Side-chain replacements in an antibody Fv directed at a DUF86 domain-containing protein

The site on this DUF86 domain-containing protein, from unclassified Betaproteobacteria, posed a problem of mixed chemistry. Its helices and loops placed nonpolar side chains beside acidic and basic ones, so a binder had to cover the former without burying the latter unpaired. All structures and binding effects described here came from computational prediction, and none was measured.

Target sequence: MPRRPEELLGDVLAAVAAIRAYTREGKRAFLHNPMARDAVIARILQIGEAVKAAQAGGLELERLAPEVPWPQIAGMRDVLSHQYWRTDPEIVWAVVEKDLKPLAAAIRRIRRRRQPT

Starting Fv: VH: DVQLQESGPSLVKPSQTLSLTCSVTGDSVTSGYGSWIRKFPGNRLEYMGYVYHKGLAFYNPSLKSRISITRDTSKNQYYLDLNSVTTEDTATYYCANAKLEYWGQGTLVTVSA VL: DIVLTQSPATLSVTPGNSVSLSCRASQSINRSLHWYQQKSHESPRLLIKYASESESGIPSRFRGRGRGTRFRLSINSVETEDFGMYFCQQSYNADFTFGGGTKLEIK

Backbone model:
């Protein structure tokens, strides 16, 4: 069964929470832990897939939360499949440090607007 | 208010590298994505790509082997390098923010022998 | 690639009359379609975002509509300052693409 937009937004929040768990011991620990890096990258790509699927299902994320770079997030696999995986892990950390909190906040705001009463 | 301005050479010889700078005022380069767009003489617009952080970039597939977009947050600037140019790269080059809401004035670059 | 096809390529109009410009997408892009005006020697100016939302400071005679694959920009009572190029652009994916443009010129 295709997942509904509400379920896909929940998947994004779950992926953000997982990334935070994988990175709770800080930047230094993350940079020296290839398993954590691989897990974080996999969750970032899951976020991109969920965003892409939500857009395909008709959710107008760009209007609802214009502060988030939705086209770039949705295209994450296409943009980063060769570069990101072989690039300085500090770039992966920068995504974790700077981008996930605004994304989660935007998703929570969108979910509140879509819920009845 | 955000303002962007392109700078660089107006004439480049074939096979050389075209290098342009985008200077941003009114907001920090670290707060968003920096984009490059070009307009060819026939009024065709082409999105070239963007940069976010020092290694996260998207490049238009038609340019992927020749293009590099980078940034220097301490100077509030980002840069375009286009290698191995030909006369087909003659265009007006614009920088813009991620949503293409704010554009620079544009700079015409002619590639001529 | 999401291809945007604009028509007509050139539109001649007498000031005071109304016109409608077309943009068609090769696949559904929901409402992720934006309209720009570019006058001679100027950079592109965002007019309409997300198919129908006017950018701040844009005259009300500019109106956009559409969803999916078919979009239109209407200009009611064209003024002499409106002549120039009009482009549509999609932001549905990170590989932004532009339409080929419509030149609006005096009849």
């Amino acid at each position: 069964m295709p997942r509904r937009p509400e379920e896909l937004l929940g998947d994004v929040l779950a992926a953000v929470a997982a990334i935070r768990a994988y990175t709770r011991e800080g930047k230094r620990a993350f940079l020296h832990n290839p398993m954590a890096r691989d897990a974080v990258i996999a969750r970032i790509l899951q976020i991109g897939e969920a965003v892409k699927a939500a857009q395909a299902g008709g959710l107008e994320l760009e209007r609802l939360a214009p502060e988030v770079p939705w086209p770039q997030i949705a295209g994450m696999r296409d943009v980063l499949s060769h570069q990101y995986w072989r690039t300085d892990p500090e770039i992966v950390w920068a995504v974790v440090e700077k981008d996930l909190k605004p994304l989660a906040a935007a998703i929570r705001r969108i979910r509140r607007r879509r819920q009845p009463t | 208010d955000v303002q962007l301005q392109e700078s660089g050479p107006s004439l480049v010889k074939p096979s050389q590298t075209l290098s342009l700078t985008c200077s941003v005022t009114g907001d920090s380069v670290t707060s968003g994505y920096g984009s490059w767009i070009r307009k060819f003489p026939g009024n065709r617009l082409e999105y070239m790509g963007y940069v976010y952080h020092k290694g996260l970039a998207f490049y238009n597939p038609s340019l992927k082997s020749r293009i590099s977009i980078t940034r220097d947050t301490s100077k509030n600037q980002y840069y375009l390098d286009l290698n191995s140019v030909t006369t087909e790269d003659t265009a007006t080059y614009y920088c813009a923010n991620a949503k293409l809401e704010y554009w620079g004035q544009g700079t015409l670059v002619t590639v001529s022998a | 690639d999401i291809v945007l096809t604009q028509s007509p390529a050139t539109l001649s109009v007498t000031p005071g009359n109304s016109v409608s410009l077309s943009c068609r997408a090769s696949q559904s892009i929901n409402r992720s379609l934006h309209w720009y005006q570019q006058k001679s020697h100027e950079s592109p100016r965002l007019l309409i975002k997300y198919a129908s939302e006017s950018e701040s400071g844009i005259p009300s005679r500019f109106r956009g509509r559409g969803r999916g694959t078919r979009f239109r920009l209407s200009i009611n009572s064209v003024e002499t300052e409106d002549f120039g190029m009009y482009f549509c652009q999609q932001s549905y994916n990170a590989d932004f693409t532009f339409g080929g443009g419509t030149k609006l010129e005096i009849k």

Numbering is sequential along each chain. Binder residues are marked heavy or light, and unmarked residues belong to the target. Each variant was compared with the template, the best design up to that point.

The first variant combined light Y50→N in CDR-L2 with light N93→R in CDR-L3. The tyrosine had rested against E62 and R63, while the asparagine only grazed P71. All told, the variant was predicted to bind much more weakly. It could not be placed reliably on the target, possibly because asparagine offered less surface than the ring.

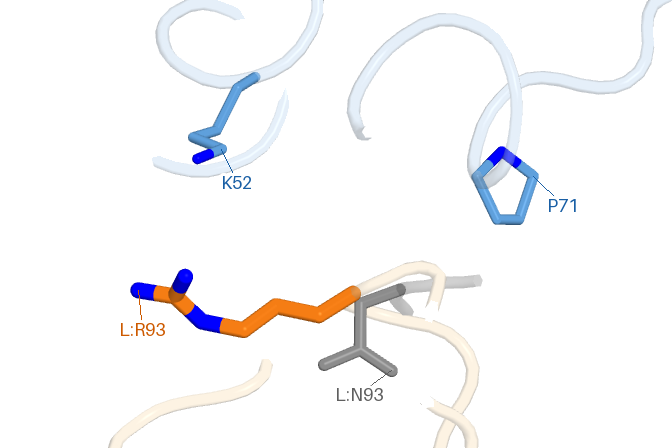
Light N93→R near K52 and P71, with the old side chain gray, the new one orange and target residues blue. Each close-up shows one of several predicted models, with close polar atoms joined by dashes; the description keeps to bonds found in a majority of the models.

Heavy A57→R in CDR-H2 and light N93→A replaced residues that brushed V79 and P71, respectively. Versus the template, this was probably a far weaker binder. Its position was uncertain, and such faint original contacts did not explain the loss.

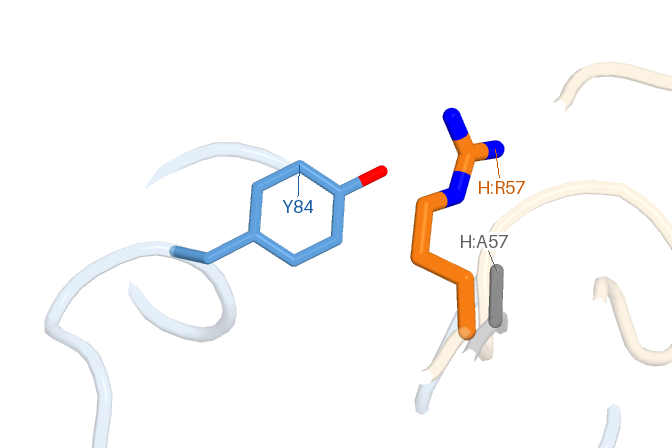
Heavy A57→R near Y84.

Heavy Y52→F, H53→Y and K54→G changed adjacent CDR-H2 residues. The tyrosine had hydrogen-bonded to D99, the histidine had lain against A94 and K98, and the lysine had hardly reached I91. With these replacements, predicted affinity rose, and the variant became the template. In a shifted pose, heavy F52 packed against Q72, I73, M76 and D99. Heavy Y53 met K98, and the backbones of heavy Y53 and G54 both hydrogen-bonded to D99. Heavy K99 also gained a salt bridge to E62, although some light-chain contacts lapsed. Removing the hydroxyl and the long lysine may have let the loop settle closer, but no replacement was tested alone.

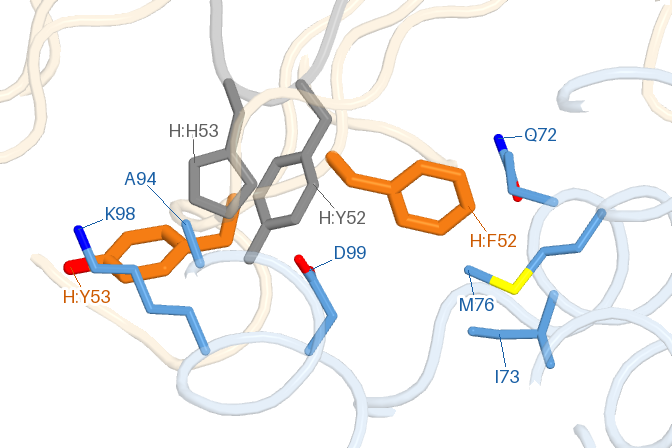
Heavy Y52→F and H53→Y with Q72, I73, M76, A94, K98 and D99.

Heavy F52→A removed the ring lying against Q72, I73, M76 and D99, while light A94→I enlarged a CDR-L3 residue that skimmed P71. Binding was expected to be far weaker than the template's. Light I94 reached P71, Q72 and G75, but heavy A52 made no lasting contact and heavy Y53 lost its bond to D99. The missing ring was the likelier cause.

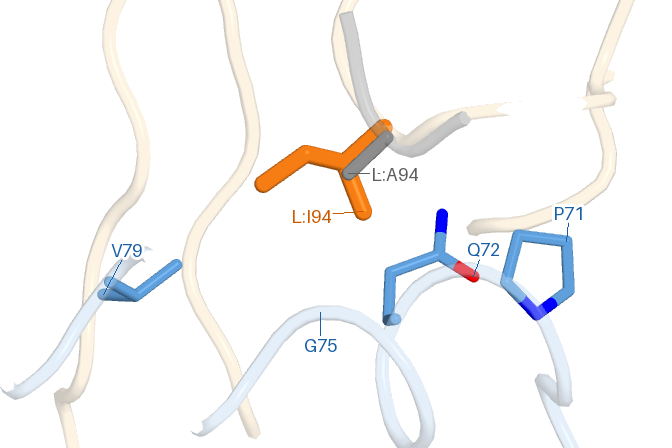
Light A94→I with P71, Q72, G75 and V79.

Heavy G54→K was combined with heavy A98→S and K99→R in CDR-H3. The glycine and alanine backbones had bonded to D99 and Q72, and the lysine to E62 and the P66 backbone. Overall, modelled binding was much weaker. No dependable pose emerged. Each replacement added bulk, which these close polar contacts may not have tolerated.

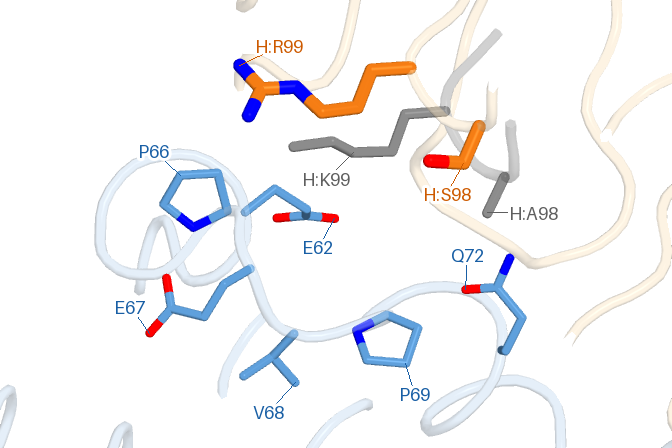
Heavy K99→R and A98→S with E62, P66, P69 and Q72.

Heavy Y53→L, G54→K and A98→F altered residues whose backbones had bonded to D99 or, for the alanine, Q72. The tyrosine had also covered K98. Against the template, this was probably a much poorer binder. The pose moved, leaving heavy L53 on K98 and heavy F98 on P69, but none of those backbone bonds survived. New light-chain polar contacts apparently could not compensate.

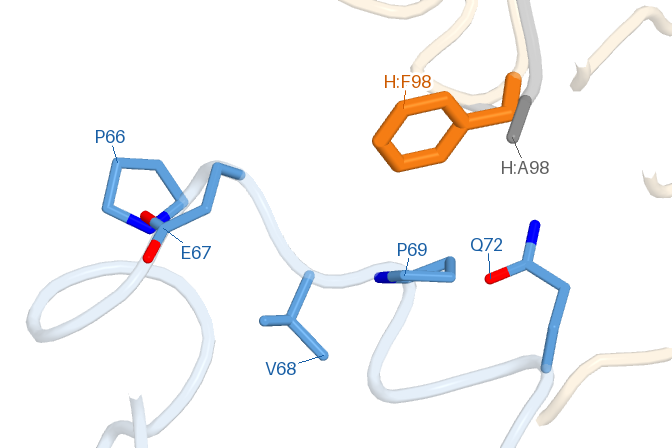
Heavy A98→F with P66, P69 and Q72.

Heavy Y33→R in CDR-H1 accompanied heavy Y53→D and G55→D. Of the old residues, only heavy Y53 had engaged firmly, at K98 and D99, while heavy G55 grazed I91. Predicted affinity fell sharply, and the model found no convincing arrangement. New carboxylates near D99 could have been repelled by it.

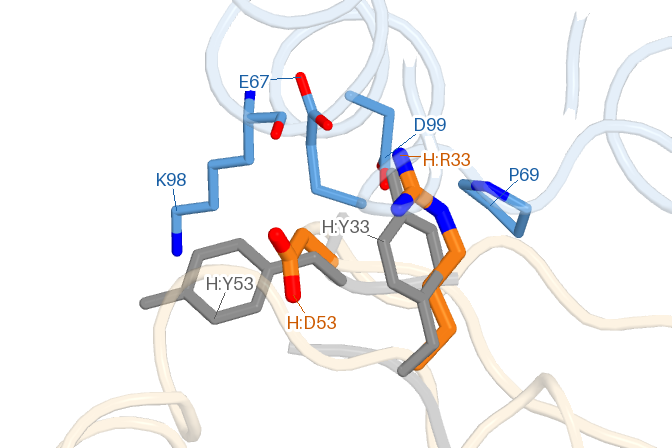
Heavy Y53→D and Y33→R, overlaid on the template's pose, with E67, P69, K98 and D99.

Heavy G55→I, heavy A98→Q and light E53→D replaced a marginal neighbour of I91, a backbone partner of Q72 and a salt-bridge partner of R63, respectively. Much weaker binding was expected. The complex was poorly defined, perhaps because larger side chains crowded the heavy-chain loops.

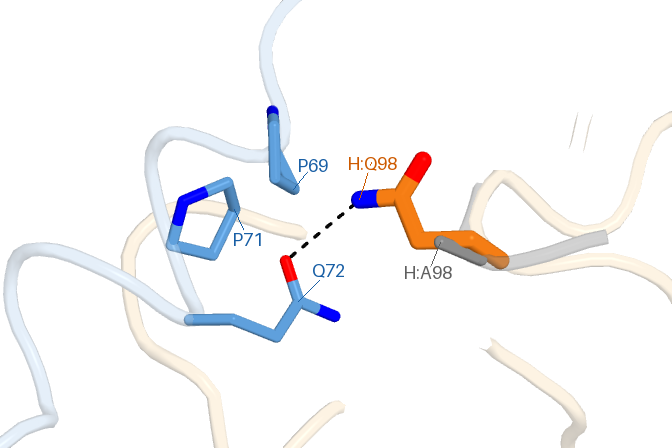
Heavy A98→Q with P69, P71 and Q72.

Heavy V29→S altered a CDR-H1 contact with E67, while heavy Y53→H and G54→K restored the starting residues at the positions bonded to D99. Taken together, they were predicted to weaken binding greatly. No reliable pose was found, suggesting that heavy F52 needed its new neighbours, although the serine clouded that reading.

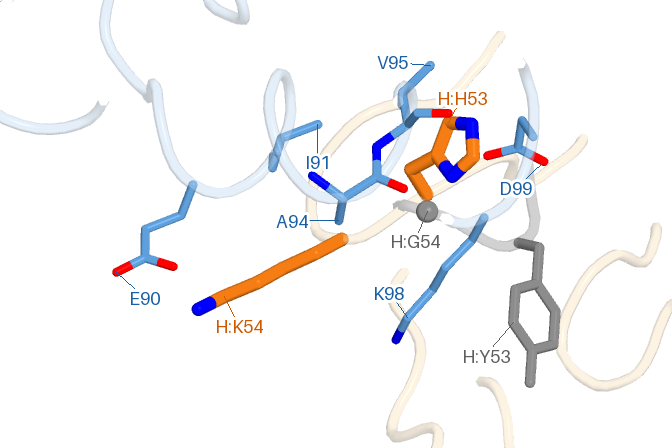
Heavy Y53→H and G54→K, overlaid on the template's pose, with A94, V95, K98 and D99.

Heavy L56→I in CDR-H2 and light F96→V in CDR-L3 replaced a leucine nestled against V79 and L80 and a ring lying on P71. Relative to the template, the variant probably bound far more weakly. Its placement was unresolved. Both positions stayed nonpolar, so side-chain shape or size probably mattered.

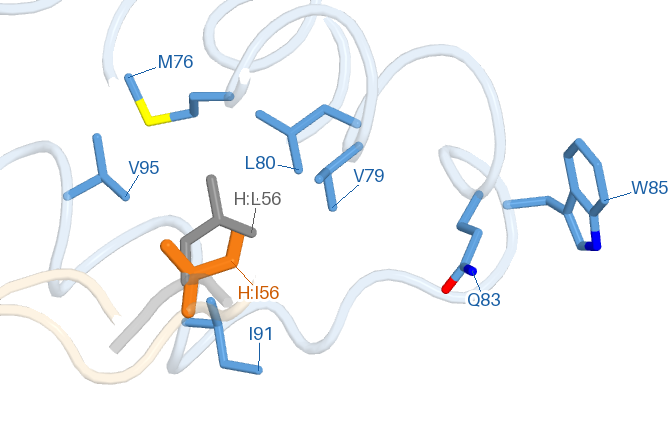
Heavy L56→I with M76, V79, L80, I91 and V95.

Heavy F52→Y added a hydroxyl to the ring beside Q72, I73, M76 and D99, and light F96→R put a charge at the P71 contact. With this pair, computed affinity dropped steeply. No trustworthy complex formed. Either change could have forced a polar group against nonpolar surface.

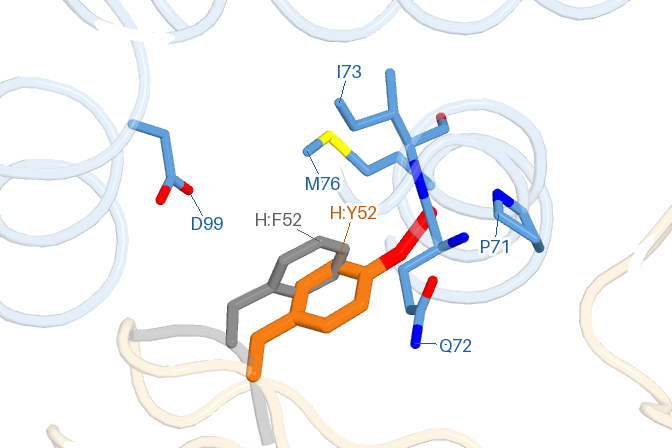
Heavy F52→Y with P71, Q72, I73, M76 and D99.

Heavy A57→H enlarged a residue on the fringe of V79 and Q83, and light E53→D shortened the partner of R63. Binding was expected to fall well below the template's. The histidine still grazed V79 and the salt bridge persisted, though light Y50 lost a hydrogen bond to E62. These modest changes did not account for so large a decline.

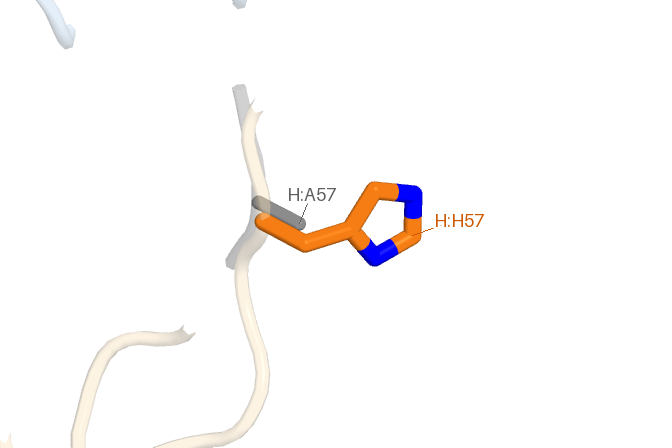
Heavy A57→H, with no target residue near enough to be drawn.

Heavy V29→A trimmed the side chain touching E67, and heavy G54→Q replaced the glycine bonded to D99. On balance, the variant was predicted to bind much more weakly. Heavy A29 lost contact, heavy Q54 lay against A94, and the backbone bonds from heavy positions 53 and 54 to D99 disappeared. As with lysine, a side chain at heavy 54 seemed to keep the loop from D99.

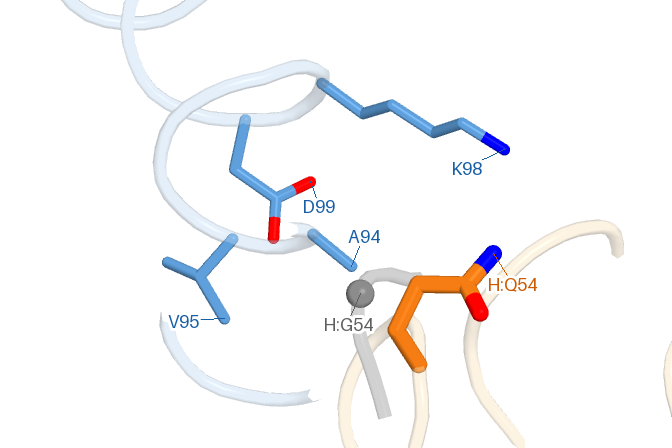
Heavy G54→Q with A94, V95, K98 and D99.

Heavy Y50→D, F52→Y and Y59→K all fell in CDR-H2. Heavy Y50 had leaned on Q72, heavy F52 on Q72, I73, M76 and D99, and heavy Y59 only faintly on Q83. Compared with the template, this was probably a far weaker binder. It had no well-defined pose. The restored hydroxyl was again a suspect, as was burial of the new carboxylate.

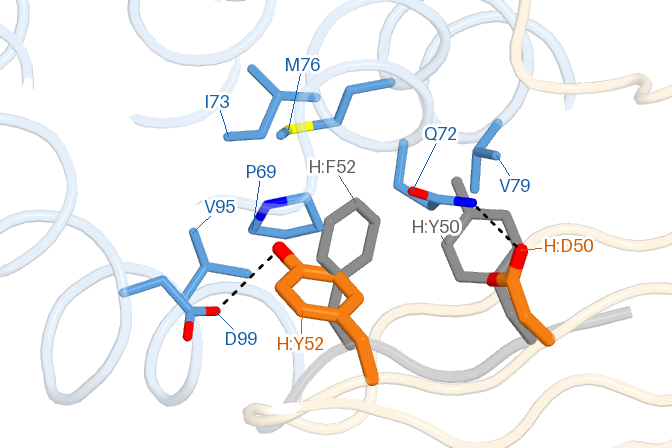
Heavy F52→Y and Y50→D with Q72, I73, M76 and D99.

Heavy Y50→T shrank a residue packed against Q72, and heavy E101→D shortened a CDR-H3 residue with no persistent target contact. Predicted affinity increased, and this variant became the template. Heavy T50 still met Q72, while heavy D101 stayed uninvolved. The pose shifted, bringing heavy Y47 into a hydrogen bond with Q72 and heavy F52 onto P69, but breaking the heavy A98 bond to Q72 and the heavy K99 salt bridge. This exchange did not clearly explain the gain.

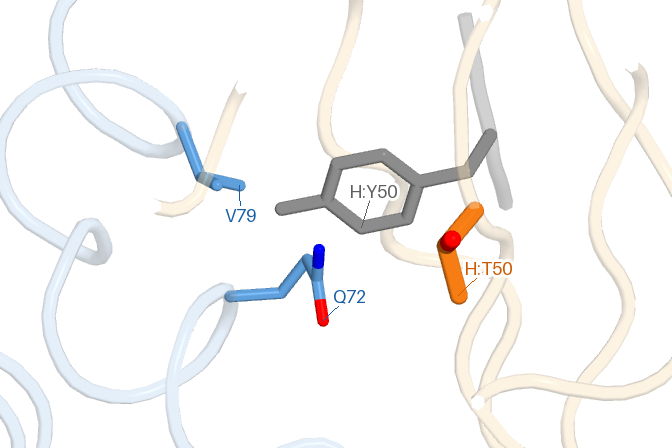
Heavy Y50→T with Q72 and V79.

Heavy L56→Y, heavy Y59→N and light S91→Y came next. The leucine had fitted among V79, L80, I91 and V95, the tyrosine had brushed H82, and the serine had hydrogen-bonded to E62. Binding was expected to be much weaker than the template's. Heavy Y56 reached only M76 and V79, heavy N59 made no stable contact, and light Y91 touched E62 without the bond. Like isoleucine, tyrosine may have been the wrong shape for the leucine's patch.

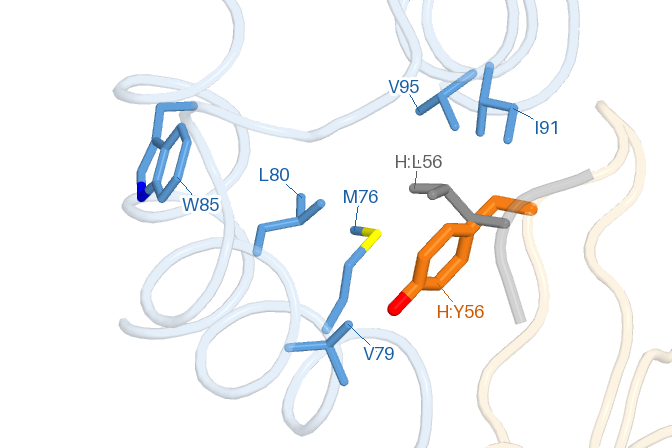
Heavy L56→Y with M76, V79, L80, I91 and V95.

Heavy T50→Y was combined with light A94→I and D95→N. The threonine and alanine had both touched Q72, the alanine also through a backbone hydrogen bond, while the aspartate had no regular partner. All told, the variant was predicted to bind more strongly, and it became the template. Heavy Y50 lay on Q72, light I94 spanned Q72, G75 and D78, and light N95 remained unengaged. Heavy F58 reached D78, and heavy A98 regained its bond to Q72. The isoleucine plausibly added useful packing, which its earlier pairing with heavy F52→A could have masked, but its contribution was not isolated.

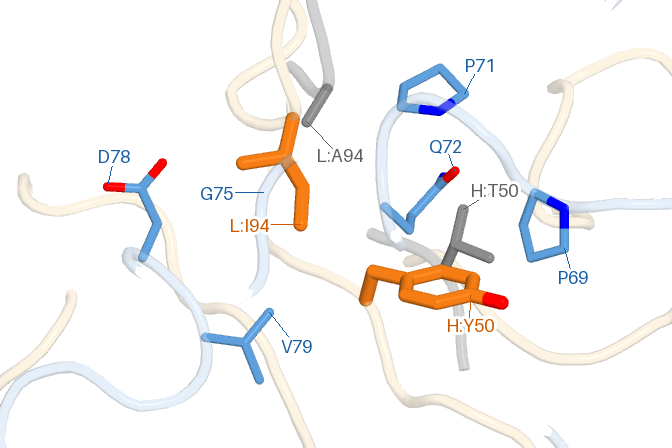
Light A94→I and heavy T50→Y with P71, Q72, G75 and D78.

Heavy Y50→S and Y53→N removed the rings resting on Q72 and K98. Versus the template, this was probably the weaker binder. Heavy N53 kept the K98 contact and the backbone bond to D99, but heavy S50 scarcely reached Q72 and heavy F52 slipped off I73. Serine may have been too small for a contact that both threonine and tyrosine could make.

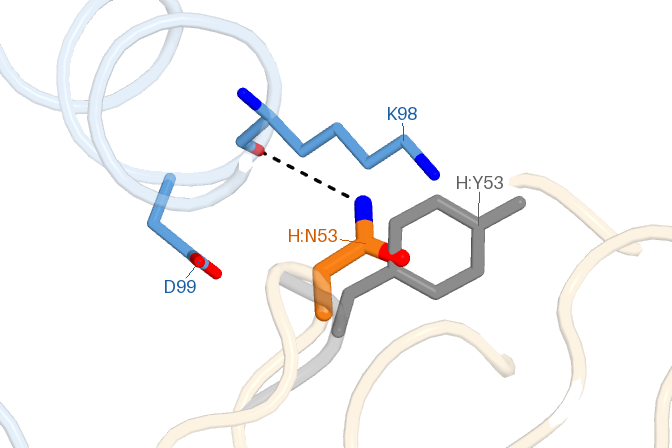
Heavy Y53→N with K98 and D99.

The best design carried heavy Y52→F, H53→Y, K54→G and E101→D with light A94→I and D95→N, heavy position 50 having returned to tyrosine. It was predicted to bind far more strongly than the starting Fv, through a confidently modelled interface.

Final Fv: VH: DVQLQESGPSLVKPSQTLSLTCSVTGDSVTSGYGSWIRKFPGNRLEYMGYVFYGGLAFYNPSLKSRISITRDTSKNQYYLDLNSVTTEDTATYYCANAKLDYWGQGTLVTVSA VL: DIVLTQSPATLSVTPGNSVSLSCRASQSINRSLHWYQQKSHESPRLLIKYASESESGIPSRFRGRGRGTRFRLSINSVETEDFGMYFCQQSYNINFTFGGGTKLEIK

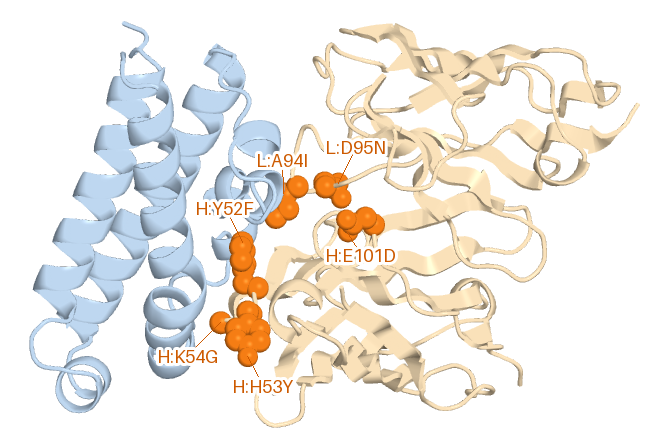
The whole final complex, with the target pale blue, the binder pale orange and side chains that differ from the start as orange spheres.

The predictions favored an interface centred on CDR-H2, with phenylalanine at heavy 52 against Q72, I73 and M76, and leucine at heavy 56 among M76, V79, L80, I91 and V95. Tyrosine at heavy 53 covered K98, and glycine at heavy 54 appeared to let the backbone bond to D99. Around P71 and Q72, they favored tyrosine or threonine at heavy 50, a small alanine at heavy 98, isoleucine at light 94 and phenylalanine at light 96. Heavy K99 at the P66 backbone and light Y50 on E62 completed that side. They disfavored a side chain at heavy 54, a hydroxyl or a missing ring at heavy 52, reshaping of heavy 56, added bulk at heavy 98 and acidic groups near D99. Because every variant combined replacements, these preferences remained inferences.